The target is a DUF4258 domain-containing protein from Gemmatimonadota, possibly just one domain of it.

Target sequence: MGFSEAKRVVVAALRKGNFEHEARETLAEKNLLAVGDVDASEVAGLVLKTRSEDYGESPHHWDQSVVVHTFTPTVREERWYIKVYFVETDGEDRKAMFISVHRAGD

Starting nanobody, numbered sequentially along the chain: QVQLVESGGGLVQAGGSLRLSCGASGTWSSILLLGWYRQASGKQRELVASIISGGGTYYADSVKGRFTISRDNAKNTVYLQMNSLKPEDTAVYYCKAMFSRGSSALEYWGQGTQVTVSS

All structures here are computer models, and the effects on binding are predicted from them rather than measured.

The first round makes S53D/L106A in the binder. S53 in CDR2 hydrogen-bonds to the backbone of target W62, and L106 in CDR3 rests against target E88. Predicted binding is essentially unchanged, and neither mutation is kept. D53 finds no steady partner and A106 only grazes the target, but new links from binder S30 to target D63 and binder R101 to target E88 may compensate.

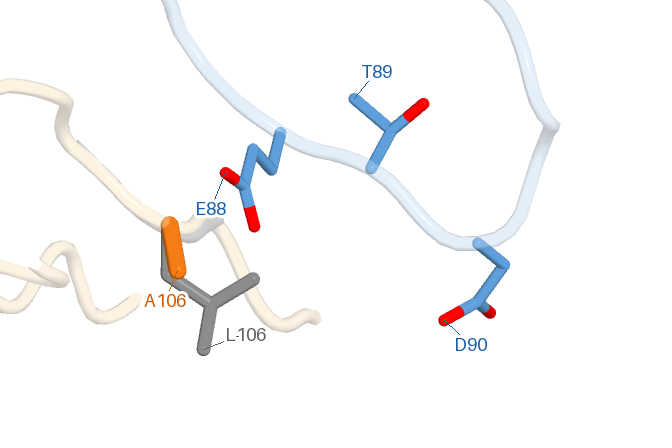
L106A near target E88, T89 and D90, with the old side chain gray, the new one orange and target residues blue. These views use one predicted model apiece and draw its polar contacts as dashes; the description keeps to bonds found in a majority of the models.

Next comes Y58I/A105G. Y58 in CDR2 touches target A23, while A105 in CDR3 sits against target Y85 and V87 and forms backbone hydrogen bonds with F86 and E88. The pair is predicted to destabilize the complex. I58 still reaches A23 and adds R24. G105 keeps the backbone bonds but loses the side-chain packing, so the missing methyl group is a plausible cause.

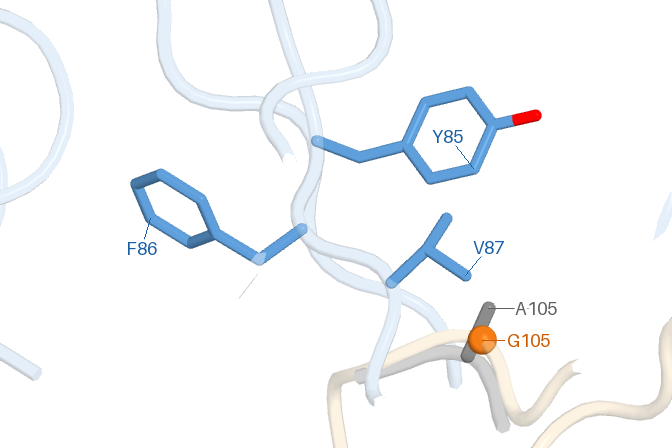
A105G beside target Y85, F86 and V87.

I52S changes a CDR2 residue that leans on target W62. The modelled interface neither gains nor loses appreciably, and the starting design remains the running best. Serine still touches W62, suggesting that this contact does not need a large hydrophobic side chain.

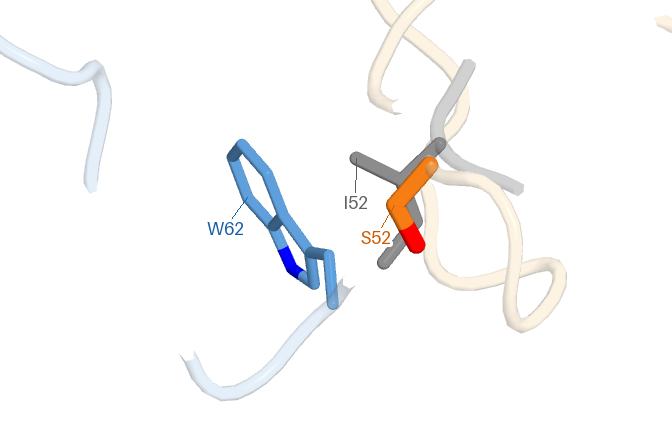
I52S beside target W62.

L106R replaces the leucine lying against target E88. This variant is predicted to bind more tightly and becomes the running best. Arginine keeps that contact, extends to target T89 and forms a salt bridge with D90, so a long, positive side chain appears to suit this acidic stretch. Framework Y37 also gains a hydrogen bond to target E20, though binder L32 and L33 leave W62.

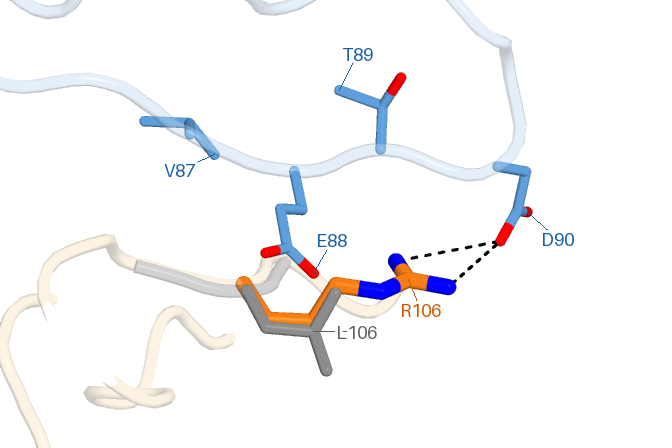
L106R with target V87, E88, T89 and D90.

The next round tries Y58S/E107L. Y58 now touches target A23 and R24. E107 in CDR3 contacts target V87 and T89, bonds to E88 through its backbone, and forms a salt bridge with K95 while lying near the like-charged E20. The modelled interface deteriorates sharply. S58 holds no steady contact, and L107 keeps the backbone bond and T89 but loses V87 and the salt bridge. Losses at either position could be responsible.

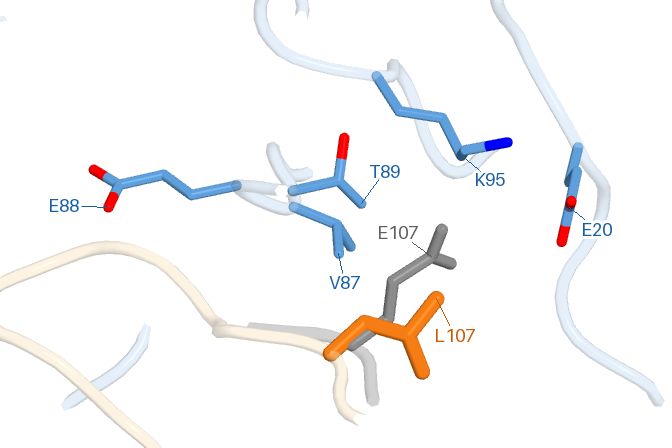
E107L among target E20, V87, E88, T89 and K95.

K96N alters a CDR3 lysine that pairs with target E20 and sits close to the positive target K95. Binding is predicted to weaken. The shorter, neutral asparagine has no lasting contact, and binder Y37 also loses E20. The attraction to E20 apparently outweighs any repulsion from K95.

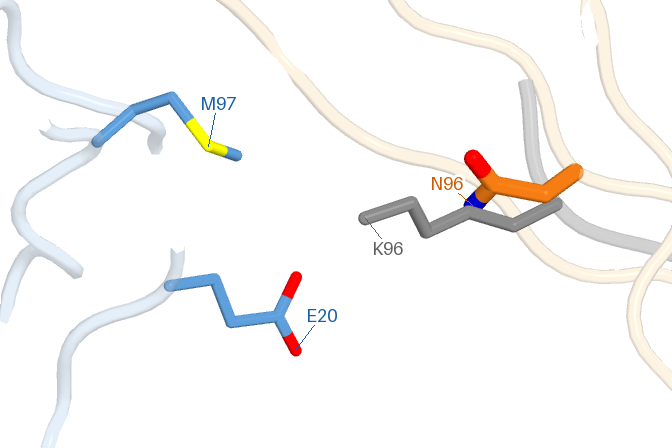
K96N near target E20 and M97.

In S30A/S50Y, the CDR1 serine starts with a hydrogen bond to target D63, and the CDR2 serine just brushes target A23. The predicted stability of the complex stays about level, and the pair is not adopted. Y50 hydrogen-bonds to the A23 backbone and meets W62, while A30 cannot keep the bond to D63. The gain and the loss may cancel.

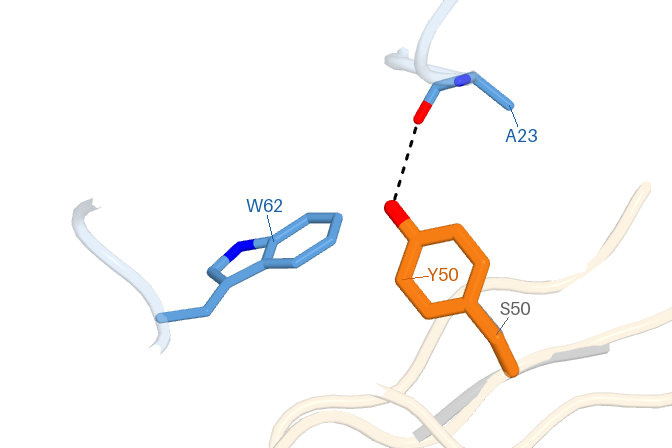
S50Y near target A23 and W62, with the old binder laid onto the new pose.

S104W/R106N changes two CDR3 residues. S104 makes only glancing contact with target V66, F86, E88 and R94, whereas R106 lies along E88 and T89 and pairs with D90. The variant is predicted to bind more weakly. W104 settles against F86 and R94, and N106 hydrogen-bonds to E88. These gains may not repay the lost salt bridge, although a cost from the bulky tryptophan cannot be excluded.

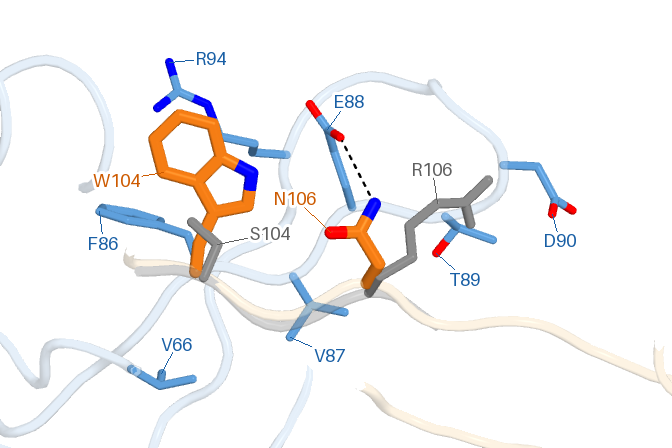
S104W/R106N with target V66, F86, V87, E88, T89, D90 and R94.

A105E replaces the alanine nestled against target Y85 and V87. It is predicted to destabilize the complex severely, and the model cannot place the binder reliably. There are no new contacts to interpret, but pushing a larger, charged group into this hydrophobic spot would probably disturb the adjoining backbone bonds.

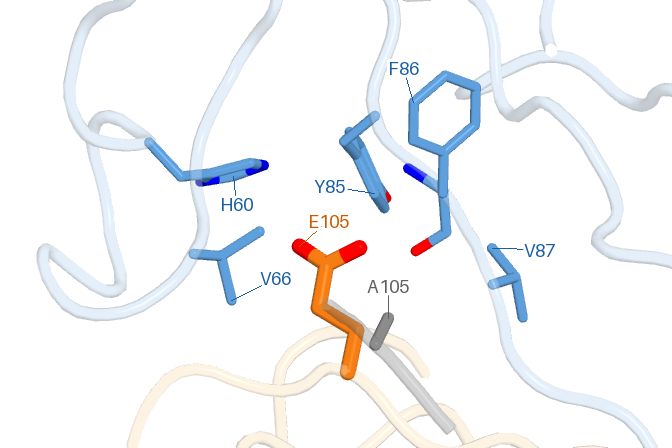
A105E laid onto the earlier design's pose, near target H60, V66, Y85, F86 and V87.

S103G/S104L follows. Binder S103 rests on target V67 and shares a backbone hydrogen bond with it, while S104 sits loosely near F86, E88 and R94. Predicted binding is much weaker. L104 gains contact with E88 and R94, but G103 loses its hold on V67, and binder R101 loses its salt bridge to E88. Glycine's flexibility may loosen the loop, though the leucine could contribute.

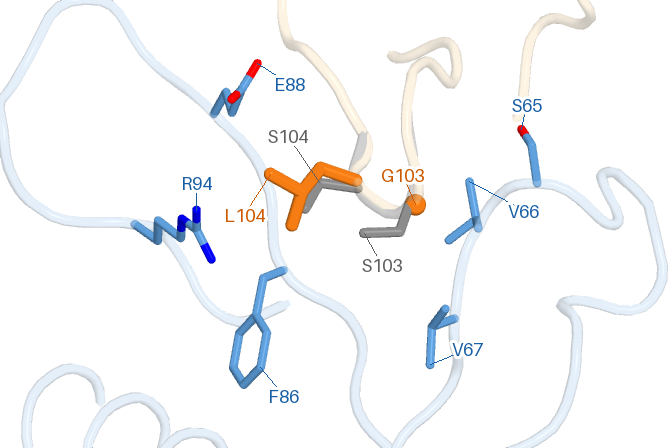
S103G/S104L with target S65, V66, V67, F86, E88 and R94.

The following round combines I52Y/R101G. In the running best, I52 touches target R24, and R101 in CDR3 pairs with target E88. The modelled interface deteriorates. Y52 spreads across E22, A23 and W62 and hydrogen-bonds to the A23 backbone, while G101 has no steady contact. Removing the side chain at 101 may cost more than the tyrosine adds, but their effects cannot be separated.

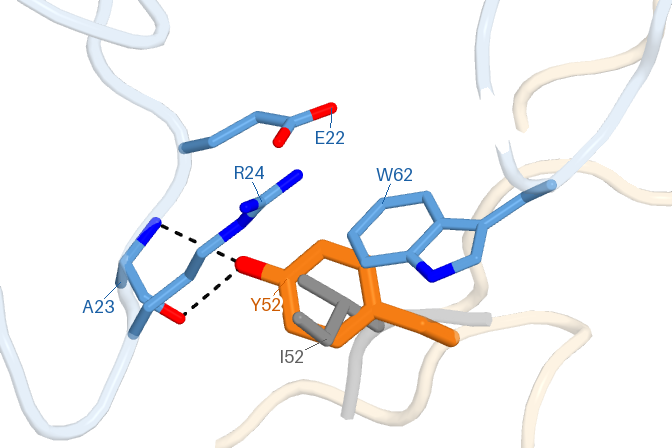
I52Y among target E22, A23, R24 and W62.

G102P/E107Y changes a CDR3 glycine that skims target S65 and V66, along with the glutamate that pairs with target K95. The result is a large predicted loss of stability, with no dependable binding pose. Proline restricts the backbone and tyrosine removes the charge, and either might unsettle CDR3.

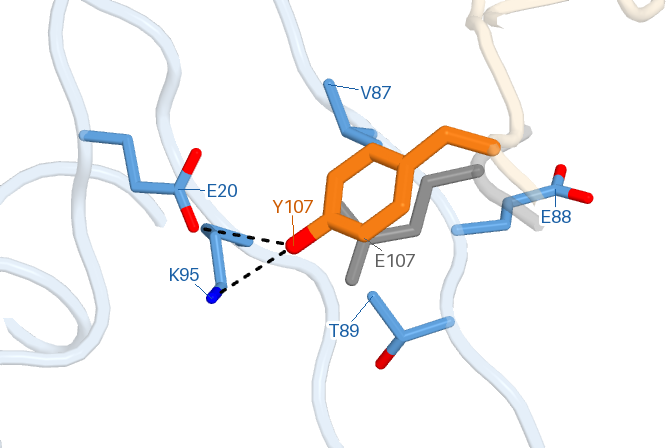
E107Y near target E20, V87, E88, T89 and K95.

I52S/S104M revisits the isoleucine against target R24 and the serine loosely facing target F86, E88 and R94. Together the mutations are predicted to stabilize the complex, and both enter the running best. S52 touches W62, as binder L32 and L33 do again, and M104 lies against F86, E88 and R94. I52S alone was neutral in the starting design, which points tentatively to the flexible methionine filling underused space.

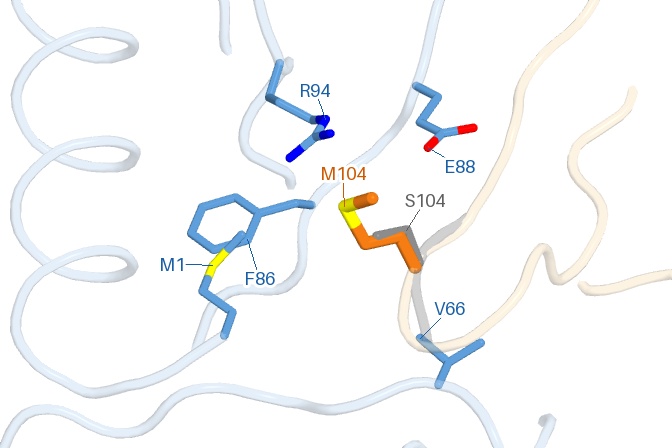
S104M with target M1, V66, F86, E88 and R94.

Y58M/R101Y replaces the tyrosine on target A23 and R24 and the arginine paired with target E88. The modelled interface improves, making this the running best. M58 contacts H21, A23 and the helix residue L27, a plausible fit for a flexible hydrophobic chain. Y101 stays against E88 without a salt bridge, and binder S52 gains a hydrogen bond to the A23 backbone. Neither mutation can be credited alone.

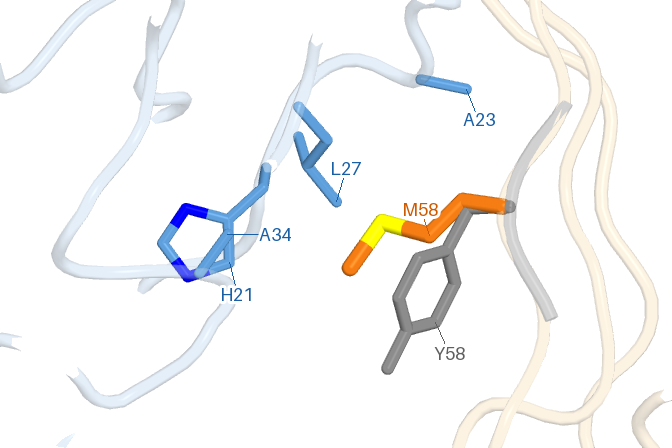
Y58M near target H21, A23, L27 and A34, with the old binder laid onto the new pose.

S30H/A105F changes the serine bonded to target D63 and the alanine against target Y85 and V87. The design is predicted to bind far more weakly. H30 loses D63. F105 keeps its backbone bonds and reaches further, to H60, W62 and V66, but the binder shifts and its Y37 leaves target E20. The ring probably makes its extra contacts at the expense of the overall fit.

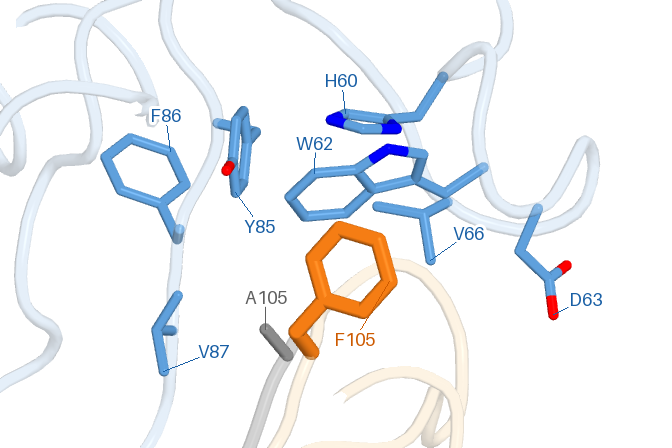
A105F among target H60, W62, D63, V66, Y85, F86 and V87.

A105K changes only that alanine beside target Y85 and V87. The modelled interface deteriorates greatly. Lysine retains the backbone bonds and even forms a salt bridge with target D63, but it loses V87, and binder S100 no longer rests against D63. With glycine, glutamate and phenylalanine also appearing in poorer designs, the site seems sized for a methyl group.

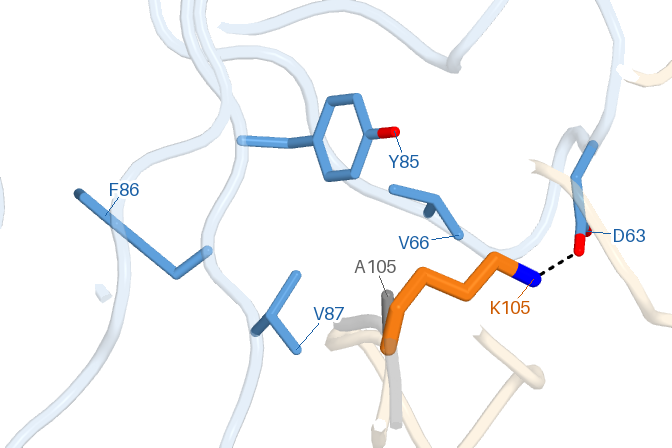
A105K with target D63, V66, Y85, F86 and V87.

S53M lengthens a CDR2 residue that touches target W62. Predicted binding hardly moves, and the running best stands. Methionine meets the same tryptophan and finds no new partner. Aspartate here was also part of a neutral change, so the position looks tolerant.

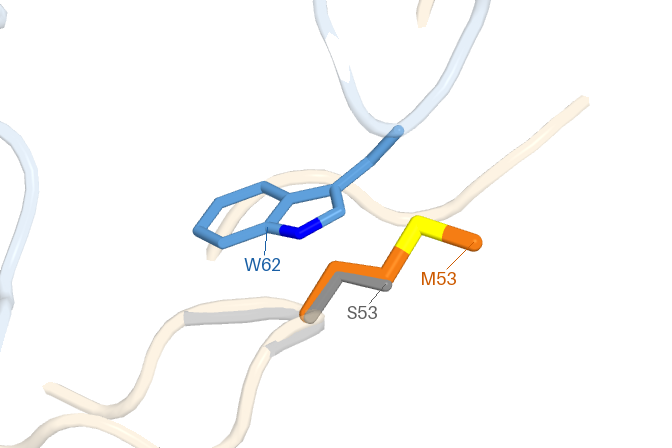
S53M beside target W62.

In S50I/S52V, binder S50 grazes target A23, while S52 hydrogen-bonds to the A23 backbone and touches W62. The pair is predicted to destabilize the complex. I50 gets no better grip on A23, and V52 keeps W62 but loses A23. Valine lacks the hydroxyl for that hydrogen bond, a likely part of the cost.

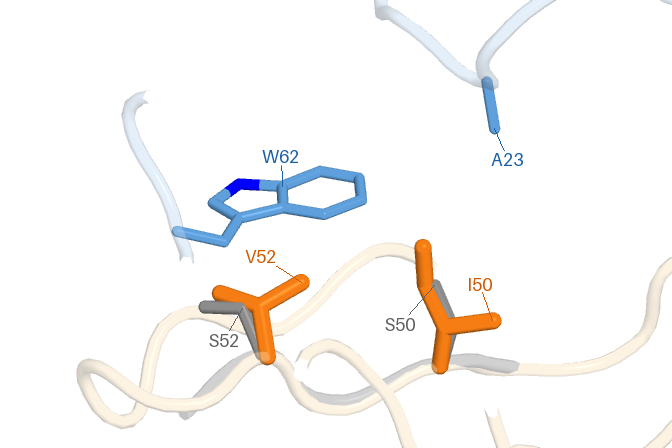
S50I/S52V near target A23 and W62, with the old binder laid onto the new pose.

The best design overall carries I52S/Y58M/R101Y/S104M/L106R. It has a confidently modelled interface and is predicted to bind far more tightly than the starting nanobody.

Final sequence: QVQLVESGGGLVQAGGSLRLSCGASGTWSSILLLGWYRQASGKQRELVASISSGGGTMYADSVKGRFTISRDNAKNTVYLQMNSLKPEDTAVYYCKAMFSYGSMAREYWGQGTQVTVSS

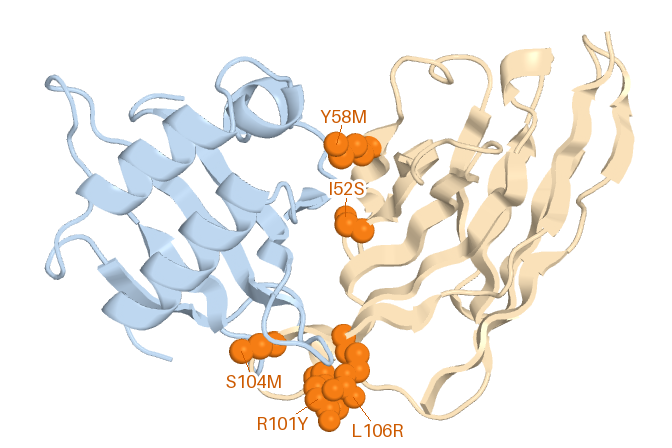
The final complex, with the target pale blue, the binder pale orange and side chains that differ from the start as orange spheres.

The predictions favor a CDR3 anchored by backbone hydrogen bonds, from binder S103 to target V67 and from binder A105 to target F86 and E88. Alanine is the preferred residue at 105, against target Y85 and V87. Next to it, methionine at 104 appears to suit target F86, E88 and R94. Among the binder's charges, the models favor lysine at 96 for target E20 and, less certainly, glutamate at 107 for target K95. Arginine is favored over leucine at 106, although its salt bridge to target D90 is not a steady feature of the final model.

Around this core, the best design uses binder S30 and S100 to hydrogen-bond with target D63, a small hydroxyl at 52 for the target A23 backbone, methionine at 58 against target H21, A23 and L27, and tyrosine at 101 against target E88. The predictions argue most strongly against bulk or charge at 105. They also discourage removing the charges at 96 and 107 or introducing glycine or proline into CDR3, though the evidence for all but 96 comes from paired mutations.